# Changes to a nanobody against the iron donor protein CyaY

The target, CyaY from Alphaproteobacteria: MNNFKEAANKTLNQIFDMVEKNYEFLEVDFEDENLKIEKDEKVFIVSVHNPTSQIWLSSPISGAHHFELINNTNDWIGTRDKNLNLIKVLEMELGSLK

The starting nanobody, numbered sequentially along its chain: QVQLVESGGGLVQPGGSLRLSCAASRSLSDFELVGWYRQAPGKERESVASHLSDGTTYYADSVKGRFTISRDNAKNTVYLQMNSLKPEDTAVYYCTTVDKETFEESWGQGTQVTVSS

Predicted structure:
Amino acid sequence: MNNFKEAANKTLNQIFDMVEKNYEFLEVDFEDENLKIEKDEKVFIVSVHNPTSQIWLSSPISGAHHFELINNTNDWIGTRDKNLNLIKVLEMELGSLK
Amino acid sequence: QVQLVESGGGLVQPGGSLRLSCAASRSLSDFELVGWYRQAPGKERESVASHLSDGTTYYADSVKGRFTISRDNAKNTVYLQMNSLKPEDTAVYYCTTVDKETFEESWGQGTQVTVSS
Repeated sequence: MNNFKEAANKTLNQIFDMVEKNYEFLEVDFEDENLKIEKDEKVFIVSVHNPTSQIWLSSPISGAHHFELINNTNDWIGTRDKNLNLIKVLEMELGSLK
Repeated sequence: QVQLVESGGGLVQPGGSLRLSCAASRSLSDFELVGWYRQAPGKERESVASHLSDGTTYYADSVKGRFTISRDNAKNTVYLQMNSLKPEDTAVYYCTTVDKETFEESWGQGTQVTVSS
């Protein structure tokens, strides 16, 4: 419960820092548990969804994804595809915009 | 830019039932989530029930087994069937949606449910 909220916000902060550091060509804005990453008209949204205890990703490339926290670590795994990891999906897709 | 209009609230005795409706001004297929929140006097809002685009439903523990969320895509309407109502279910109930692309939340004006003997 408190673990979810802390882990989700930590993860969004980590994503924010990653984008600022490694993807300087992207615009990033983080406000109120909602992270927006843009290049031109392509917009990614990463949002904390409290009612389901999930992180949601809206990707202009791959669509909507829902991730749940698995294990004691900060691993966020797709609820609809257990092979998807939130950070890896973002790295792959943001990397493709370089 | 969706309008949500709730109806079906009212006064009911403990153990009774009510069915809430929420008419949306747009197709329900536009939303990643449709759902219901409630807020009792002096309390924070709480999620009651959610219906995701993939058909998955979520319920607050306090209403599991008593409340059922459903939707009618042809009528752009979301329902909350509330059975075995208790005084602690007394609240204003809000219909909510989350946009598939932007994740923007939209809210109706609410409908009062009062459970009193």

All structures and binding outcomes here were computed by a model, and none was measured experimentally.

## 1. K100S

The first mutant shortened the binder's Lys100, a CDR3 residue that only grazed the target's Ser58. Predicted binding was essentially unchanged, and the starting design remained the incumbent. The serine brushed target Ser58 and Ala64, suggesting that the lysine's length and charge had contributed little.

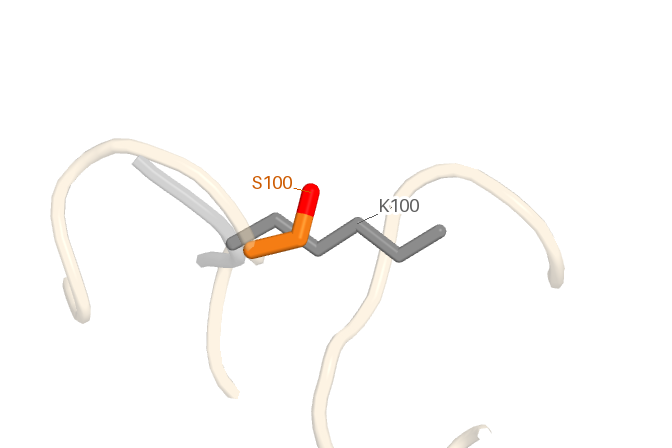
K100S, with no target residue near enough to draw; close-ups show the old side chain in gray, the new in orange and target residues in blue. In every panel, a dashed line is a polar contact in that particular model; a bond that most other predictions lack is treated as absent in the text.

## 2. F103Y

This change added a hydroxyl to the binder's Phe103, which packed from CDR3 against the target's strand residues Ile45, Trp56, Leu57 and Ser58. It was predicted to weaken binding severely and was dropped. The model could not place the mutant with confidence. This largely nonpolar site may have offered the hydroxyl neither room nor a hydrogen-bonding partner.

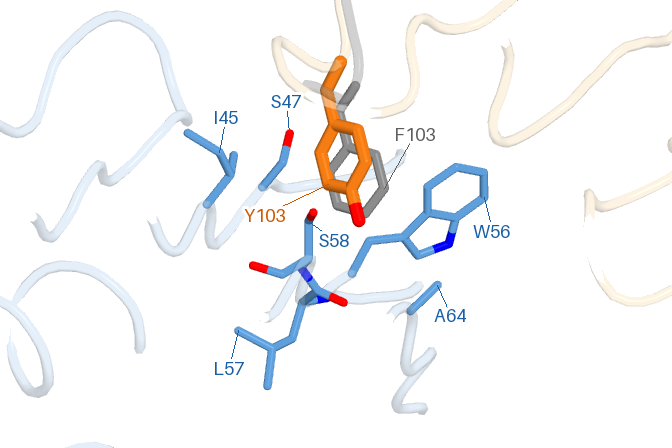
F103Y among target Ile45, Ser47, Trp56, Leu57, Ser58 and Ala64.

## 3. T102V

The binder's Thr102, in slight contact with target Ile45, became valine. Predicted binding strengthened, making this mutant the incumbent. Val102 packed against Ile45, and the neighboring Phe103 gained contact with target Ala64. Exchanging a hydroxyl for a methyl preserved the residue's shape while probably giving the isoleucine a more compatible, hydrophobic partner.

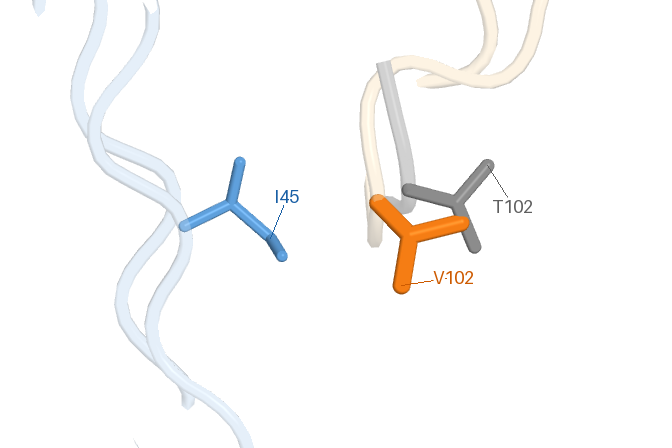
T102V beside target Ile45.

## 4. L33A and F103L

Two binder residues shrank together: Leu33 in CDR1, which lay against target Trp56, and Phe103, which touched Ile45, Trp56, Leu57, Ser58 and Ala64. The pair was predicted to strengthen binding, and both changes were carried forward.

Ala33 still met Trp56. Leu103 kept Ile45, Trp56 and Ser58, gave up Leu57 and Ala64, and reached target Ser47. Elsewhere, the binder's framework Tyr37 came to rest on target Pro51, while its Leu52 lost contact with target His66, its Ser53 lost a hydrogen bond to Arg80, and its Asp54 stopped packing on that arginine. Less bulk around Trp56 may have let the nanobody settle differently, though this mutant could not apportion the credit.

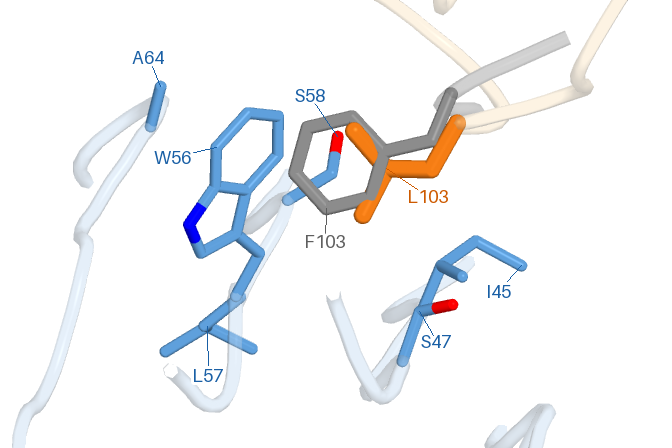
F103L among target Ile45, Ser47, Trp56, Leu57, Ser58 and Ala64.

## 5. A33I

Isoleucine replaced the binder's Ala33, against target Trp56. The model predicted much weaker binding and found no reliable placement, so alanine stayed. A larger side chain, branched close to the backbone, probably crowded the tryptophan.

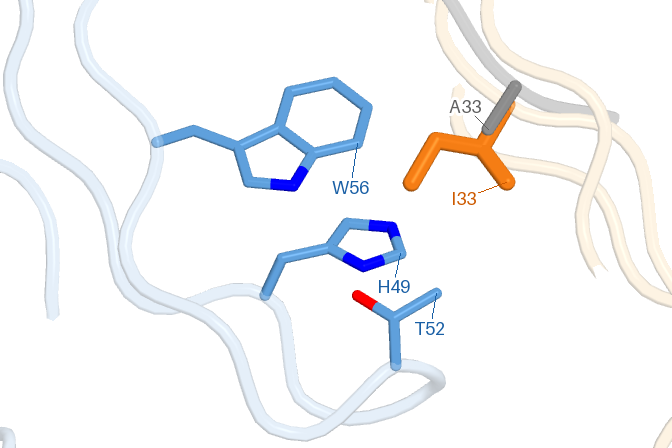
A33I near target His49, Thr52 and Trp56.

## 6. Y58I and E101N

The binder's Tyr58, in CDR2, packed on target Thr52 and hydrogen-bonded to Gln54, while its Glu101, in CDR3, made a backbone hydrogen bond to target Ser58. Changing both was predicted to weaken binding, and neither change was kept.

Asn101 preserved the backbone bond, but Ile58 only skimmed target Pro51 and Thr52 and could not hydrogen-bond to Gln54. Losing the tyrosine was the likelier cause, although neither change was tested alone.

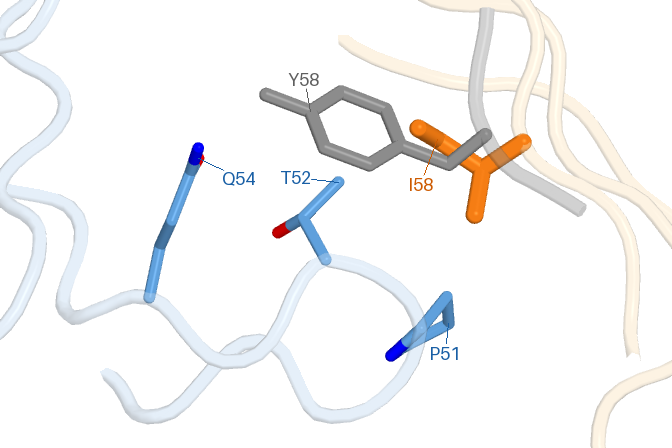
Y58I near target Pro51, Thr52 and Gln54.

## 7. E32W

Tryptophan took the place of the binder's Glu32, a CDR1 residue that packed on target Trp56 and His66, hydrogen-bonded to His66 and formed a salt bridge with Arg80. Predicted binding weakened drastically, and the incumbent stood. No trustworthy complex emerged. The bulky, neutral ring could not have replaced the salt bridge and may also have been too large.

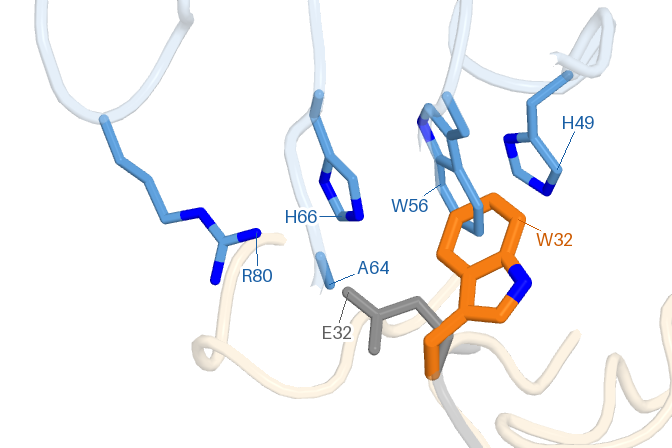
E32W laid onto the earlier design's pose, with target His49, Trp56, Ala64, His66 and Arg80.

## 8. L52Y

The binder's Leu52, which sat in CDR2 against the target's Thr52 and Trp56, was enlarged to tyrosine. This mutant was set aside, with far weaker predicted binding.

Tyr52 kept both neighbors and added target His66. The binder's Asp54 also regained its packing on Arg80, and its Lys100 made a backbone hydrogen bond to target Ser58. However, binder Tyr37 left Pro51, Tyr58 lost its hydrogen bond to Gln54, and Leu103 left target Ser47. The ring seemed to gain local contact by shifting the nanobody away from more valuable interactions.

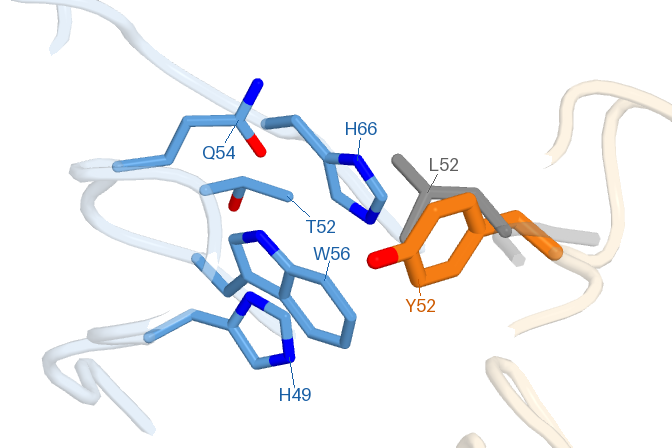
L52Y among target His49, Thr52, Gln54, Trp56 and His66.

## 9. E32T

Here the binder's Glu32, the partner of target Trp56, His66 and Arg80, became a small polar threonine. The change was predicted to weaken binding sharply and was discarded. Its binding geometry was left uncertain. Since a smaller residue fared as poorly as tryptophan, bulk alone seemed an unlikely explanation, and glutamate's reach and charge probably mattered.

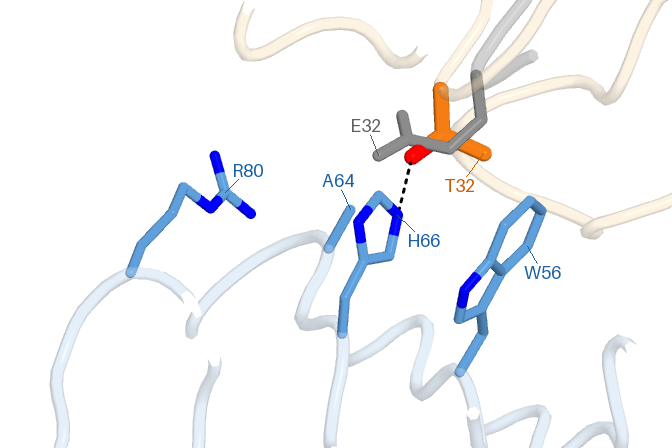
E32T near target Trp56, Ala64, His66 and Arg80.

## 10. E101L

Leucine was substituted for the binder's Glu101, which held target Ser58 through a backbone hydrogen bond. Stronger binding was predicted, and the mutant became the incumbent. Leu101 made the same bond and nothing new, so the contacts did not explain the gain. Removing an unpaired charge near the interface was one possible reason.

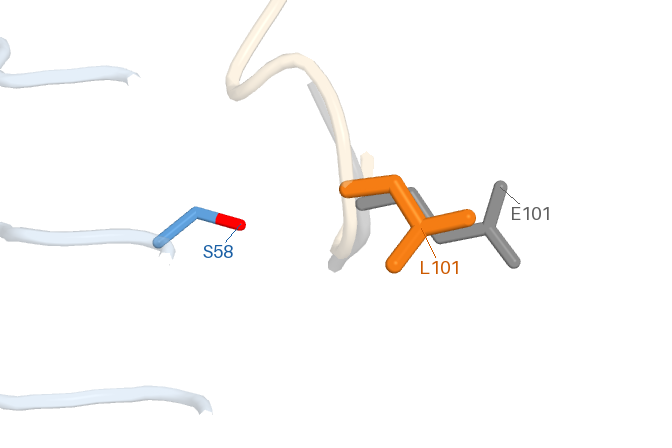
E101L beside target Ser58.

## 11. A33L

This mutant returned the binder's Ala33, still against target Trp56, to its original leucine. Predicted binding fell steeply, and alanine was retained. The model gave no dependable arrangement, even though leucine had been accommodated in the starting design. Together with the isoleucine result, this suggested that the interface formed with Leu103 left room for only a small residue at position 33.

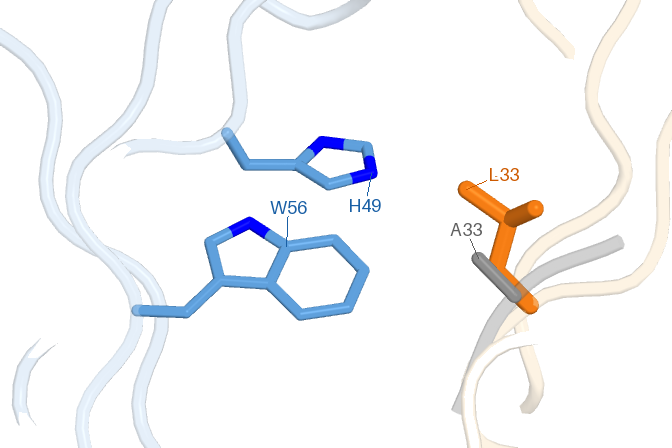
A33L near target His49 and Trp56.

## 12. S50N

The binder's Ser50, in CDR2, lightly touched target His49 and Pro51 before its change to asparagine. The effect on predicted binding was negligible, so the incumbent kept serine. Asn50 packed on Pro51, apparently fitting without adding much.

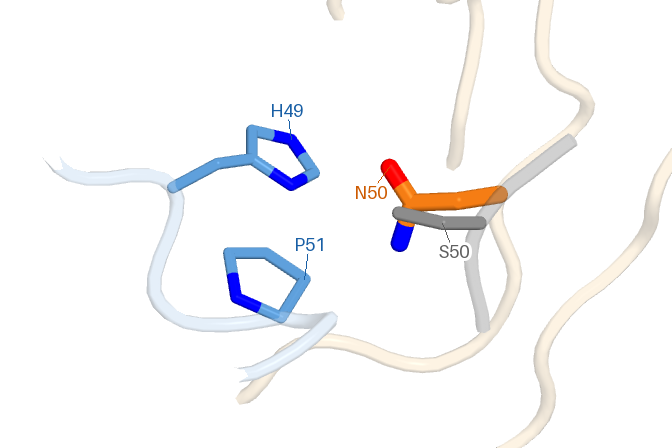
S50N beside target His49 and Pro51.

## 13. L103S

Serine replaced the binder's Leu103, which nestled among target Ile45, Ser47, Trp56 and Ser58. The change was predicted to weaken binding greatly and went no further. The complex could not be modelled confidently. A short polar side chain probably left the hydrophobic surface between Ile45 and Trp56 uncovered.

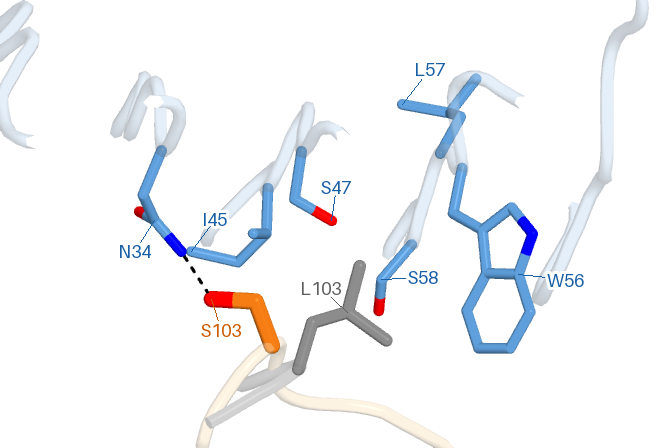
L103S with target Asn34, Ile45, Ser47, Trp56, Leu57 and Ser58.

## 14. L103V

The same Leu103, against target Ile45, Ser47, Trp56 and Ser58, next became valine. Binding was predicted to be far weaker, and leucine stayed. Again the model settled on no convincing placement. Hydrophobicity alone appeared insufficient: valine probably lacked the reach of leucine or phenylalanine.

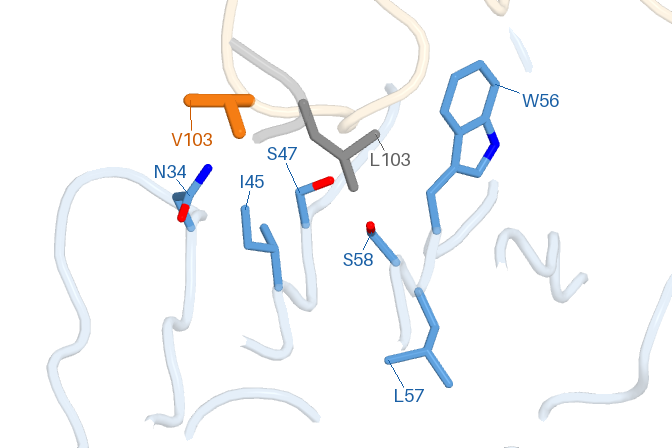
L103V with target Asn34, Ile45, Ser47, Trp56, Leu57 and Ser58.

## 15. S50R

Arginine was introduced at the binder's Ser50, on the fringe of target His49 and Pro51. A large loss of predicted binding left the incumbent in place. The mutant had no well-defined position on the target. A site that accepted serine and asparagine may have been unable to house a long, charged side chain.

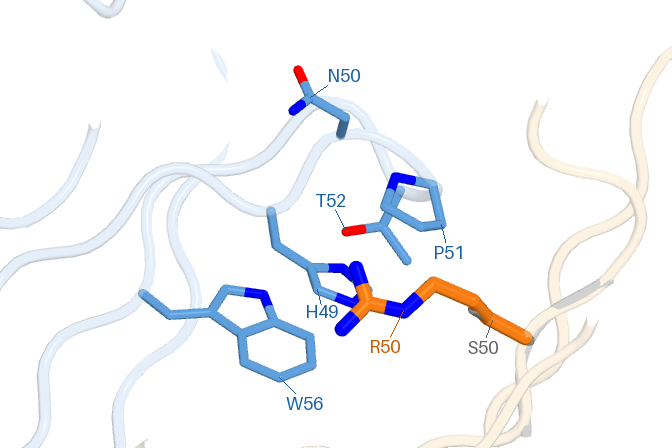
S50R laid onto the earlier design's pose, with target His49, Asn50, Pro51, Thr52 and Trp56.

## 16. V102Y

The binder's Val102, by now only loosely touching target Asn34 and Ile45, became tyrosine. This change was predicted to strengthen binding and was adopted. Tyr102 packed on target Val43 and Ile45, and the binder's Lys100 gained a backbone hydrogen bond to target Ser58. The ring probably covered a hydrophobic patch that valine had been too short to span.

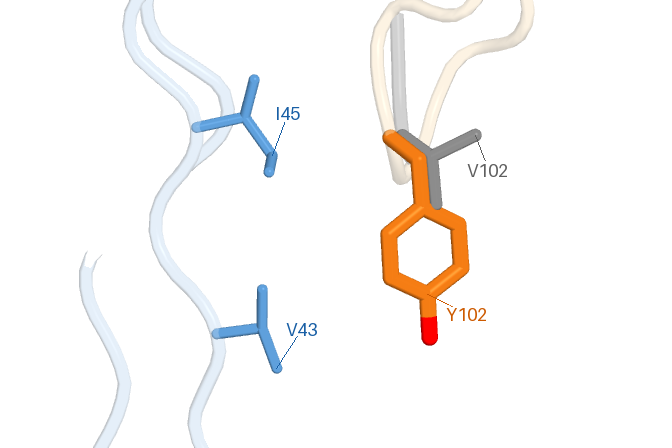
V102Y beside target Val43 and Ile45.

## The best design

The last mutant was the best overall, carrying L33A, E101L, T102Y and F103L. Its interface was modelled with confidence, and its predicted binding was far stronger than the starting design's.

Its sequence: QVQLVESGGGLVQPGGSLRLSCAASRSLSDFEAVGWYRQAPGKERESVASHLSDGTTYYADSVKGRFTISRDNAKNTVYLQMNSLKPEDTAVYYCTTVDKLYLEESWGQGTQVTVSS

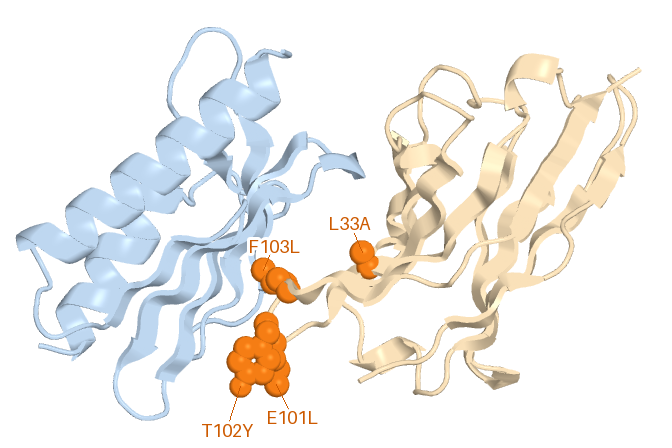
The final complex, with the target in pale blue, the binder in pale orange and the side chains that differ from the start as orange spheres.

## What the target wants from a binder

The predictions favored close, carefully sized packing around the target's Trp56, which met the binder's Glu32, Ala33, Leu52, Val98 and Leu103. Leucine at 103 worked best paired with alanine at 33. Tyrosine, serine and valine at 103 were strongly disfavored, as were leucine or isoleucine at 33 in that pairing and tyrosine at 52. The room for growth lay at binder position 102, where valine improved on threonine and tyrosine did better still, covering target Val43 and Ile45.

Among polar contacts, the predictions favored keeping the binder's Glu32, which still hydrogen-bonded to target His66 in the final model, although its salt bridge to Arg80 was no longer seen. The binder's Tyr58, on target Thr52 and Gln54, also looked worth keeping, on less direct evidence. Binder positions 100 and 101 held target Ser58 through backbone hydrogen bonds and allowed more freedom, with serine tolerated at 100 and leucine preferred to glutamate at 101. Around target Pro51, where the binder's framework Tyr37 and Ser47 packed, the predictions favored keeping position 50 compact and neutral, and avoiding arginine.